The target is non-histone chromosomal protein 6, a small DNA-binding protein of the HMG-box family. The site considered here spans a helical surface and the loops beside it, mixing aromatic and other nonpolar side chains with several lysines and arginines.

Target sequence: MPKEKTTRKGAKERVQRRKKDPNAPKRGLSAYMFFANDNRDKVREENPGITFGQVGKMLGDKWKALTETERKPYDAKAAADKKRYEEEKAKYQAQAEEEEESS

The starting design is a helical minibinder of 93 residues: SRPRRIRRIVRRIARSARRTIRRARRAIRRGIPGEEERARDELIDKIGYNLYGDWYIKQNRRKGILSDEIAQEYIDLVEDLIDDMQELLQRLE

The predicted pose of the binder on its target:
């Protein structure tokens, strides 16, 4: 017997295993994310008429071409943001454990 | 119309990101070096594509072409995909 009809749920197929808590800490940004955020506007300005796909490709190519010295400031930002995330995550988990214990 | 064109663009961005995410998860699971290298490169390029898409949606909200509600829906979708791809990229590094 075929499934005749499926209620359309516009559904994000990627449902997190648990609902996102708005108070949960955000993951740290990678070095590439800091680079891409800093350079997105520059790529667009330097390349008038660039297409959607070309912006992404160019950001990636520019990142891959950076020297170790040029990557250092972004690596430092990523390391600091990772530390921020780990500290926030530990506090978030401790709060959840405290609430469970005091029930 | 301009809002319908934007919706098609956003759907294309999301489908492309989801395919990249699936390939990256498979590459991590299989642990095959060539697959992992290709997945890392693809993630880098797709994150850039989605960041430009995020900017594009925000510009169309600013111009009044998209309502705040619709624009926020698209932004939430695209930024969620960026978060997933960033996580996978970090696991491959």
């Amino acid at each position: 017997m075929p499934k005749e009809k499926t209620t359309r749920k516009g559904a994000k197929e990627r449902v997190q295993r648990r609902k996102k808590d708005p108070n949960a800490p955000k993951r740290g940004l990678s070095a590439y994310m800091f680079f891409a955020n800093d350079n997105r506007d520059k790529v667009r300005e330097e390349n008038p008429g660039i297409t959607f796909g070309q912006v992404g490709k160019m950001l990636g190519d520019k990142w891959k071409a950076l020297t170790e010295t040029e990557r250092k400031p972004y690596d430092a930002k990523a390391a600091a943001d990772k530390k921020r995330y780990e500290e926030e995550k530990a506090k978030y988990q401790a709060q959840a454990e405290e609430e469970e214990e005091s029930s | 119309s301009r809002p319908r064109r934007i919706r098609r663009i956003v759907r294309r961005i999301a489908r492309s990101a989801r395919r990249t995410i699936r390939r990256a998860r498979r590459a991590i699971r299989r642990g095959i070096p060539g697959e992992e290298e290709r997945a890392r490169d693809e993630l880098i390029d797709k994150i850039g594509y989605n960041l430009y898409g995020d900017w594009y949606i925000k510009q169309n909200r600013r111009k009044g072409i998209l309502s705040d509600e619709i624009a926020q829906e698209y932004i939430d979708l695209v930024e969620d995909l960026i978060d997933d791809m960033q996580e996978l990229l970090q696991r491959l590094e």

In this design, binder helix 2 lies across the target's helices, near target Y32, F52 and K64. Helix 3 follows the target loop from R27 to S30, and helix 1 reaches target F52. All structures and outcomes here are computed, so each verdict on binding is a prediction and not a measurement. Every mutant is made from the running best, initially the starting design, and compared with it.

Would swapping the running best for the I13Y mutant improve our binder? No, it is predicted to be a lateral change. Binder I13, in helix 1, only grazes target F52, whereas the larger tyrosine rests against that ring. The added aromatic contact brings no evident benefit, and I13 stays.

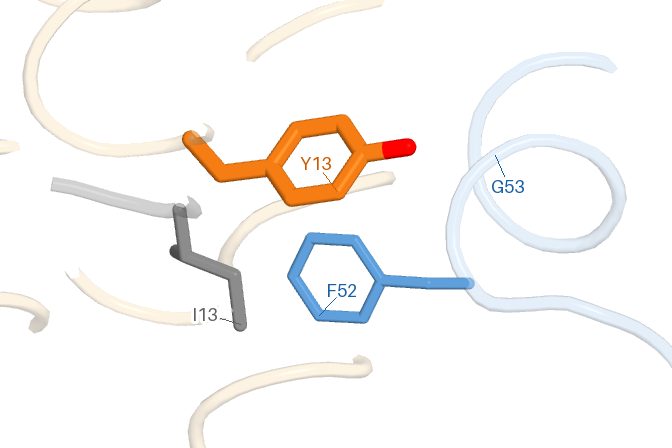
I13Y is shown near target F52 and G53, with the old side chain gray, the new one orange and the target's residues blue. These views use one predicted model apiece and draw its polar contacts as dashes; the text follows the consensus of the predictions, so the two can differ.

How would binding shift if the binder took on Y56M? It is expected to stay about the same. Binder Y56, in helix 2, leans on target F52, while methionine makes no lasting contact. Binder I9, Y49 and Y52 also meet F52, which may make this one contact dispensable. Y56 is kept.

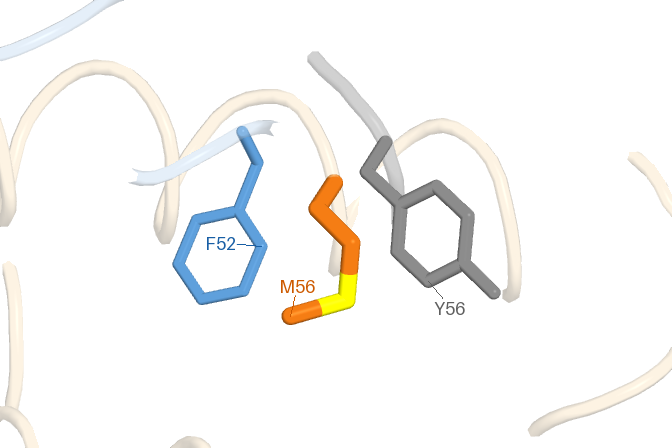
Y56M is shown beside target F52.

Does the G48W mutant bind more tightly or more loosely than the running best? Much more loosely, the prediction says. Binder G48, in helix 2, lightly brushes target Y32, G56 and L59, and with tryptophan there the complex cannot be modelled reliably. Glycine has no side chain, so it probably lets the helix approach the target more closely than a bulky ring allows. G48 stays.

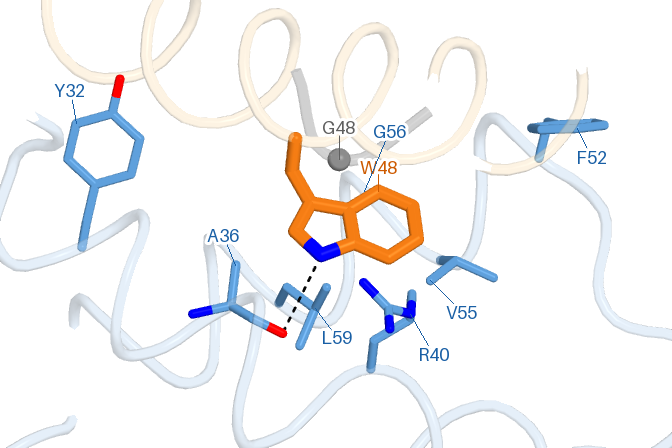
G48W is shown among target Y32, A36, R40, F52, V55, G56 and L59.

How does the I44Y substitution alter the interaction with the target? The predicted interaction is greatly enhanced. Binder I44, in helix 2, touches target Y32, G60 and K64, and its backbone hydrogen-bonds to Y32. Tyrosine keeps both interactions with Y32 and trades G60 and K64 for target W63, so a ring seems to suit this aromatic patch better than a branched chain.

Changes elsewhere may contribute: binder Y52 gains a contact with target R40 and a hydrogen bond to target R44, and binder E79 forms a salt bridge with target K26. The I44Y mutant becomes the running best.

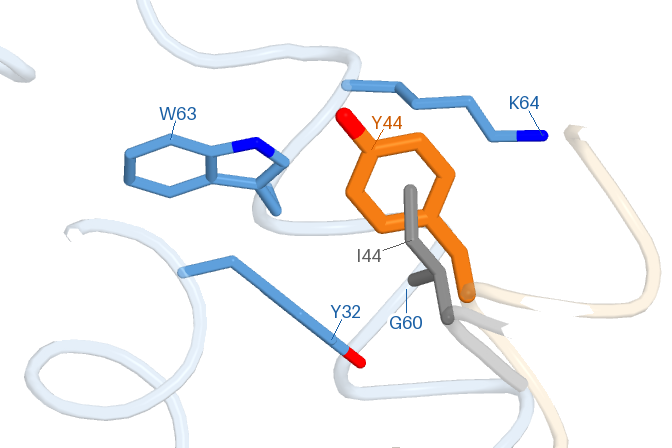
I44Y is shown with target Y32, G60, W63 and K64.

Is the Q86Y mutant worth synthesizing if the goal is tighter binding? No, it is predicted to bind far worse. In the running best, Q86 of helix 3 hydrogen-bonds to target S30. Tyrosine lies against S30 without that bond, and a new contact between binder I13 and target F52 does not make up the difference. A large ring is probably a poor match for this polar spot, and the substitution is dropped.

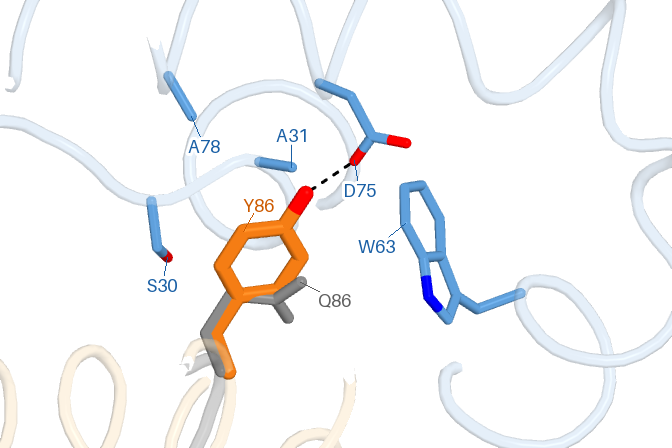
Q86Y is shown with target S30, A31, W63, D75 and A78, the old binder laid onto the new pose.

Would replacing the running best with the L51A mutant be an improvement? No, it is a large predicted setback. Binder L51, in helix 2, contacts target M33, and alanine still does, so the contacts alone do not explain the drop. Leucine may bury nonpolar surface that a lone methyl group cannot cover. L51 is retained.

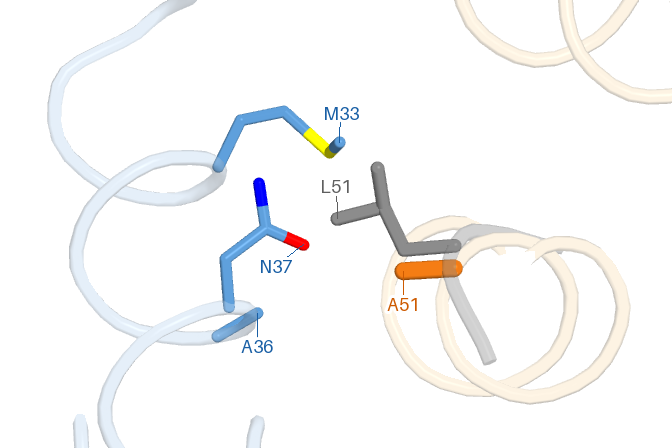
L51A is shown beside target M33, A36 and N37.

What would happen to binding if the binder took on D80T? It is expected to weaken sharply. Binder D80, in helix 3, forms a salt bridge with target K20, while neutral threonine has no stable partner. The hydrogen bond from binder Y52 to target R44 and the bridge from binder E79 to target K26 also disappear.

There are gains, as binder L51 bonds through its backbone to target R40, and binder Q86 reaches target L29 and the S30 backbone. The lost charge pairing with the lysine-rich loop plausibly outweighs them. D80 stays.

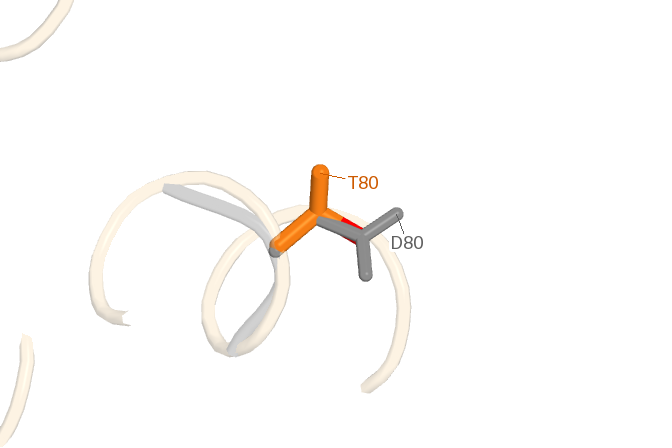
D80T is shown with the old binder laid onto the new pose and no target residue close enough to draw.

Does the Q86D mutant hold the target more tightly or more loosely than the running best? More tightly, by prediction. Where binder Q86 hydrogen-bonds to target S30, aspartate bonds to both its side chain and its backbone, and sits against S30 and target M33. A short carboxylate seems well placed to accept hydrogen bonds from the serine's hydroxyl and backbone NH together.

Elsewhere, binder Y44 gains a hydrogen bond to target W63 and a contact with target K64, and binder I13 meets target F52. Binder L51 loses target M33, while binder Y52 loses its contact with target R40 and its bond to target R44. Q86D is carried forward with I44Y.

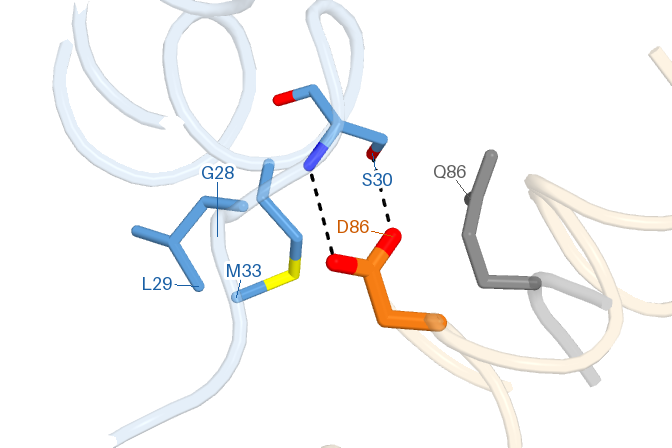
Q86D is shown with target G28, L29, S30 and M33.

What does the G48L substitution do to the interaction? The predicted interaction is greatly diminished. Binder G48 makes only glancing contact with target Y32, G56 and L59, and the leucine mutant yields no trustworthy bound arrangement. Leucine is smaller than tryptophan yet fares similarly, which suggests that there is very little room here. The running best keeps its glycine.

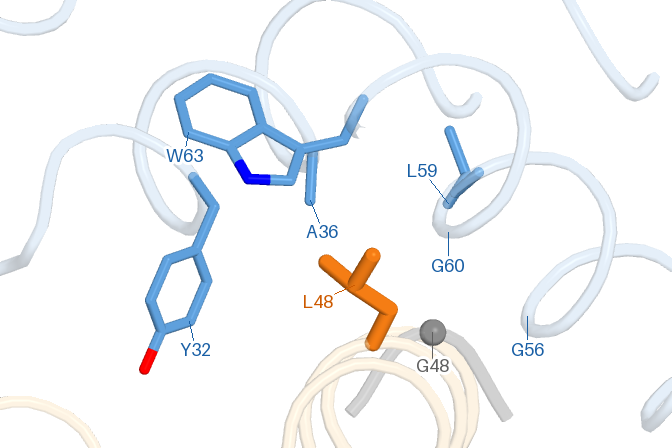
G48L is shown among target Y32, A36, G56, L59, G60 and W63.

Is the D84L mutant worth making for tighter binding? Probably not, as computed binding looks unchanged. Neither aspartate nor leucine at this helix 3 position keeps a contact with the target, so the new nonpolar side chain presumably has nothing to settle against. D84 remains.

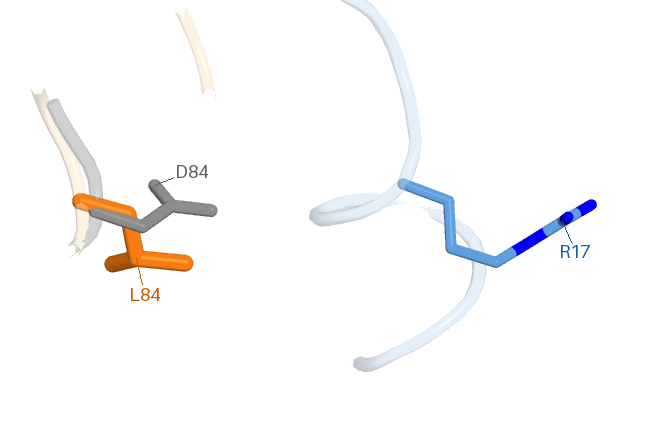
D84L is shown with target R17.

Does L89R make the association with the target less stable? Yes, the modelled association becomes far less stable. Binder L89, in helix 3, rests against target Y32. Arginine keeps that contact and adds a hydrogen bond to target S30, but binder D86 loses its packing against S30 and its bond to the S30 backbone. Binder Q90 also loses its bond to the backbone of target G28. The long, charged side chain appears to disrupt more than it adds, so L89 stays.

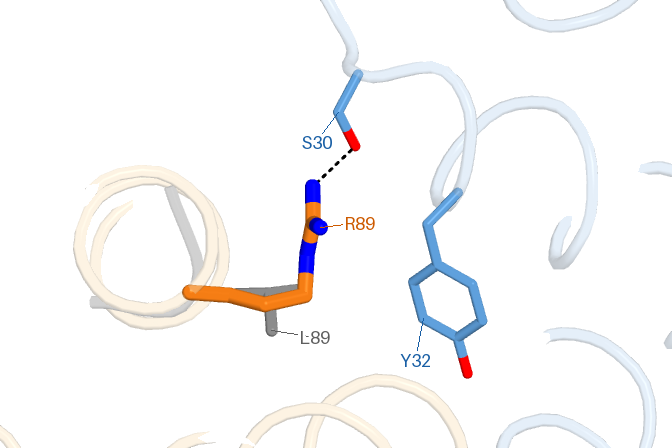
L89R is shown beside target S30 and Y32.

Would trading the running best for the D86F mutant improve the binder? No, the prediction is a severe setback. Binder D86 hydrogen-bonds to the side chain and backbone of target S30, which a phenyl ring cannot do. The mutant has no dependable modelled placement, so its contacts are unknown, but the outcome agrees with Q86Y in arguing against a ring here. D86 is kept.

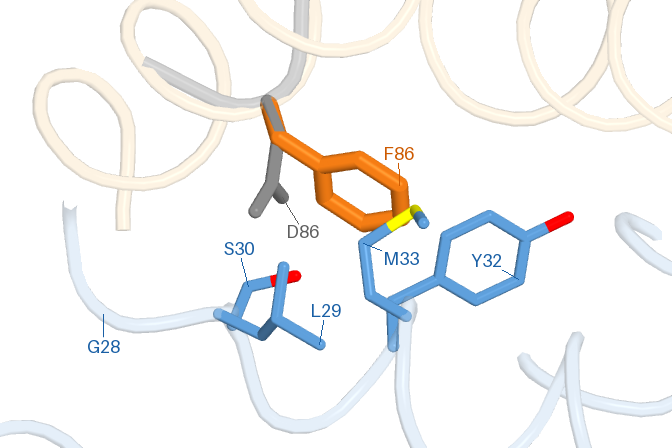
D86F is shown with target G28, L29, S30, Y32 and M33, the mutant laid onto the earlier design's pose.

How would binding change if the binder carried D45Y? It is predicted to strengthen. In the running best, D45 of helix 2 contacts only target K57. Tyrosine spreads over target G56, K57 and G60 and hydrogen-bonds to target D61. The glycines probably leave a flat stretch of helix for the ring to cover, and a hydroxyl suits the acidic D61 better than another negative charge does. Although binder E87 loses its salt bridge with target R27, D45Y joins I44Y/Q86D in the running best.

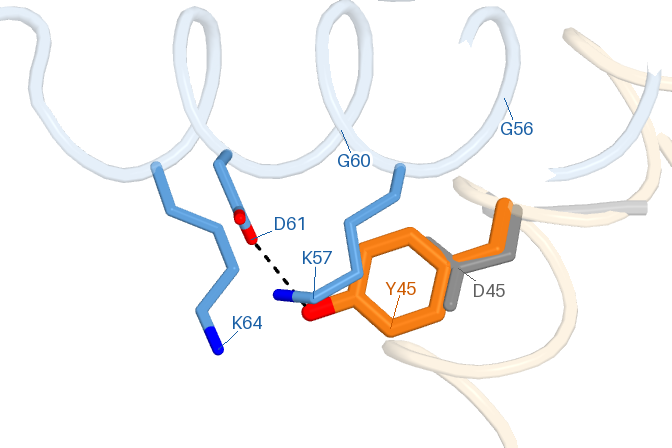
D45Y is shown with target G56, K57, G60, D61 and K64.

Is the D86E mutant a tighter or a looser binder than the running best? It is predicted to be much looser. Like binder D86, glutamate bonds to the side chain and backbone of target S30 and touches target M33. It also reaches target L29, while binder Q90 loses its contact with S30. These small differences do not readily explain so large a drop. With the charge unchanged, the extra length may strain the fit against the loop. D86 stays.

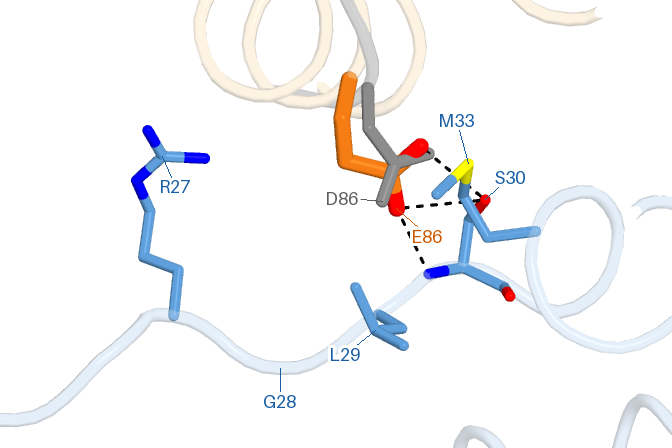
D86E is shown with target R27, G28, L29, S30 and M33.

How does the D54W substitution affect the interaction? It leaves the predicted interaction essentially unaltered. Binder D54, in helix 2, hardly reaches target R40, while tryptophan lies against it. Aromatic rings often pair well with arginine, but any gain may be offset by removing a nearby negative charge. The substitution is not carried forward.

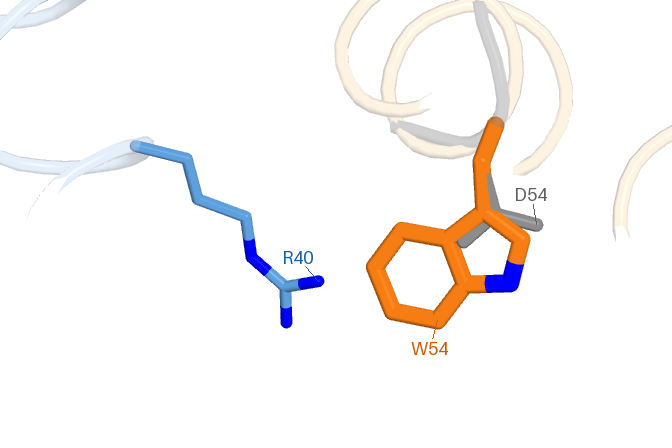
D54W is shown beside target R40.

Does the Y49F mutant merit synthesis if tighter binding is the aim? Probably not, since predicted binding is about the same. Tyrosine and phenylalanine at this helix 2 position both cover target F52 and G53, which suggests that the hydroxyl adds little. The running best keeps Y49.

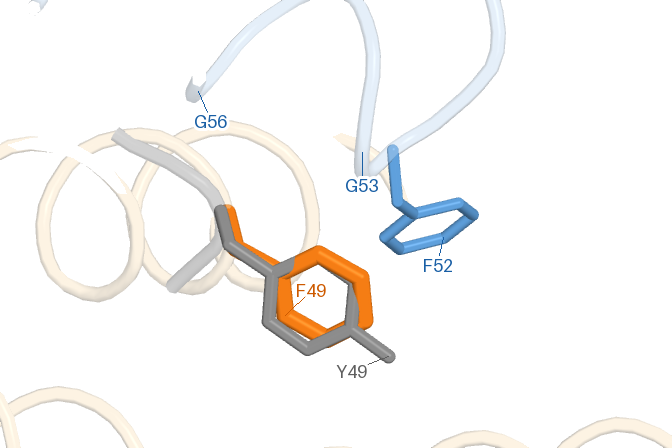
Y49F is shown with target F52, G53 and G56.

Does Q90M destabilize the association? No, its computed stability is about the same. Binder Q90, in helix 3, touches target S30 and hydrogen-bonds to the backbone of target G28. Methionine retains only the S30 contact, so the bond may be worth little, or nonpolar packing may compensate for it. Q90 remains.

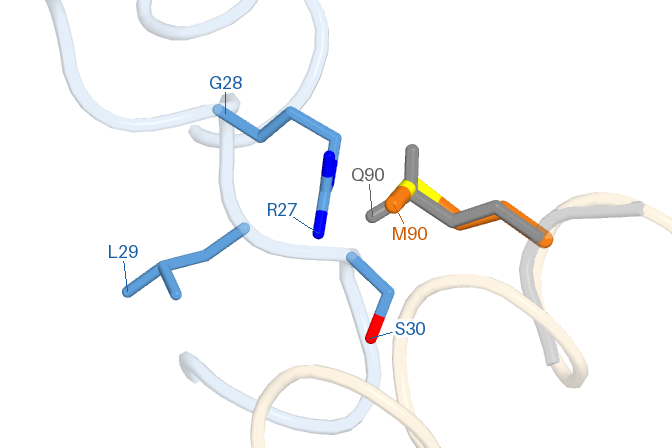
Q90M is shown with target R27, G28, L29 and S30.

Would exchanging the running best for the D83N mutant give a better binder? No, the prediction is a sideways move. Binder D83, in helix 3, hydrogen-bonds through its backbone to target R27, whereas asparagine holds no persistent contact. Neither that bond nor the charge seems essential, in contrast to the apparent role of the charge at binder D80. D83 stays.

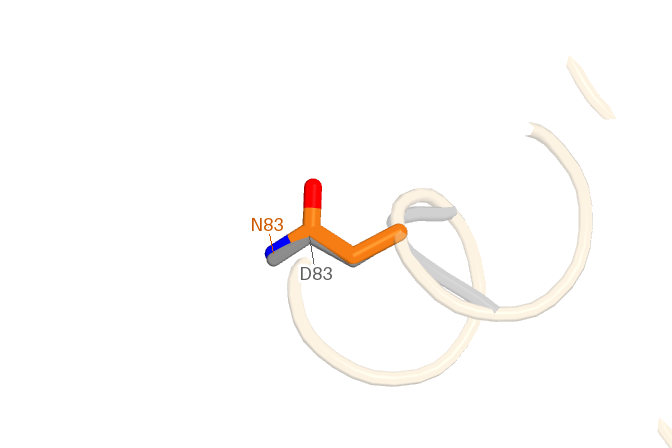
D83N is shown with no target residue close enough to draw.

The best design overall is I44Y/D45Y/Q86D, which is predicted to bind far better than the starting design and has a confidently modelled interface.

Its sequence is: SRPRRIRRIVRRIARSARRTIRRARRAIRRGIPGEEERARDELYYKIGYNLYGDWYIKQNRRKGILSDEIAQEYIDLVEDLIDDMDELLQRLE

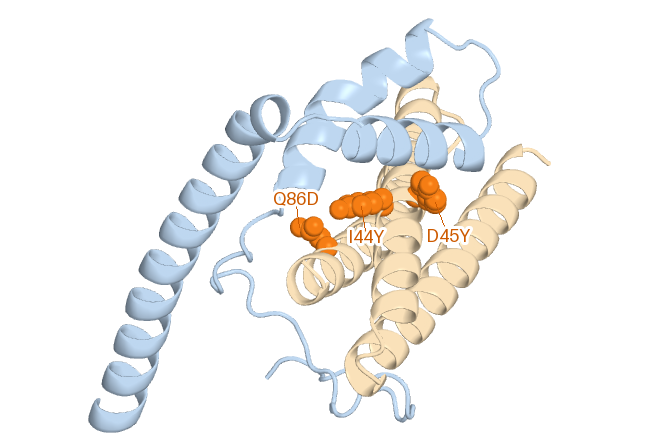
The whole final complex is shown with the target pale blue, the binder pale orange and the side chains changed by I44Y/D45Y/Q86D as orange spheres.

Against this target, the predictions favor a helix 2 with aromatic side chains that can also hydrogen-bond: binder Y44 against target Y32 and W63, and binder Y45 across target G56 and G60, reaching D61. They also favor glycine at binder position 48 over leucine or tryptophan, and leucine at position 51 over alanine. Binder I9, I13, Y49, Y52 and Y56 surround target F52, but the substitutions tried in that cluster make little difference, as do those at binder positions 54, 83, 84 and 90.

Along helix 3, the predictions favor an acidic side chain at binder position 80 facing target K20, a short aspartate at 86 bonded to target S30, and nonpolar leucine at 89 against target Y32. The changes to avoid there are removing the charge at 80, placing a ring or the longer glutamate at 86, and putting an arginine at 89, where it appears to disturb the hydrogen bonds to the target's loop.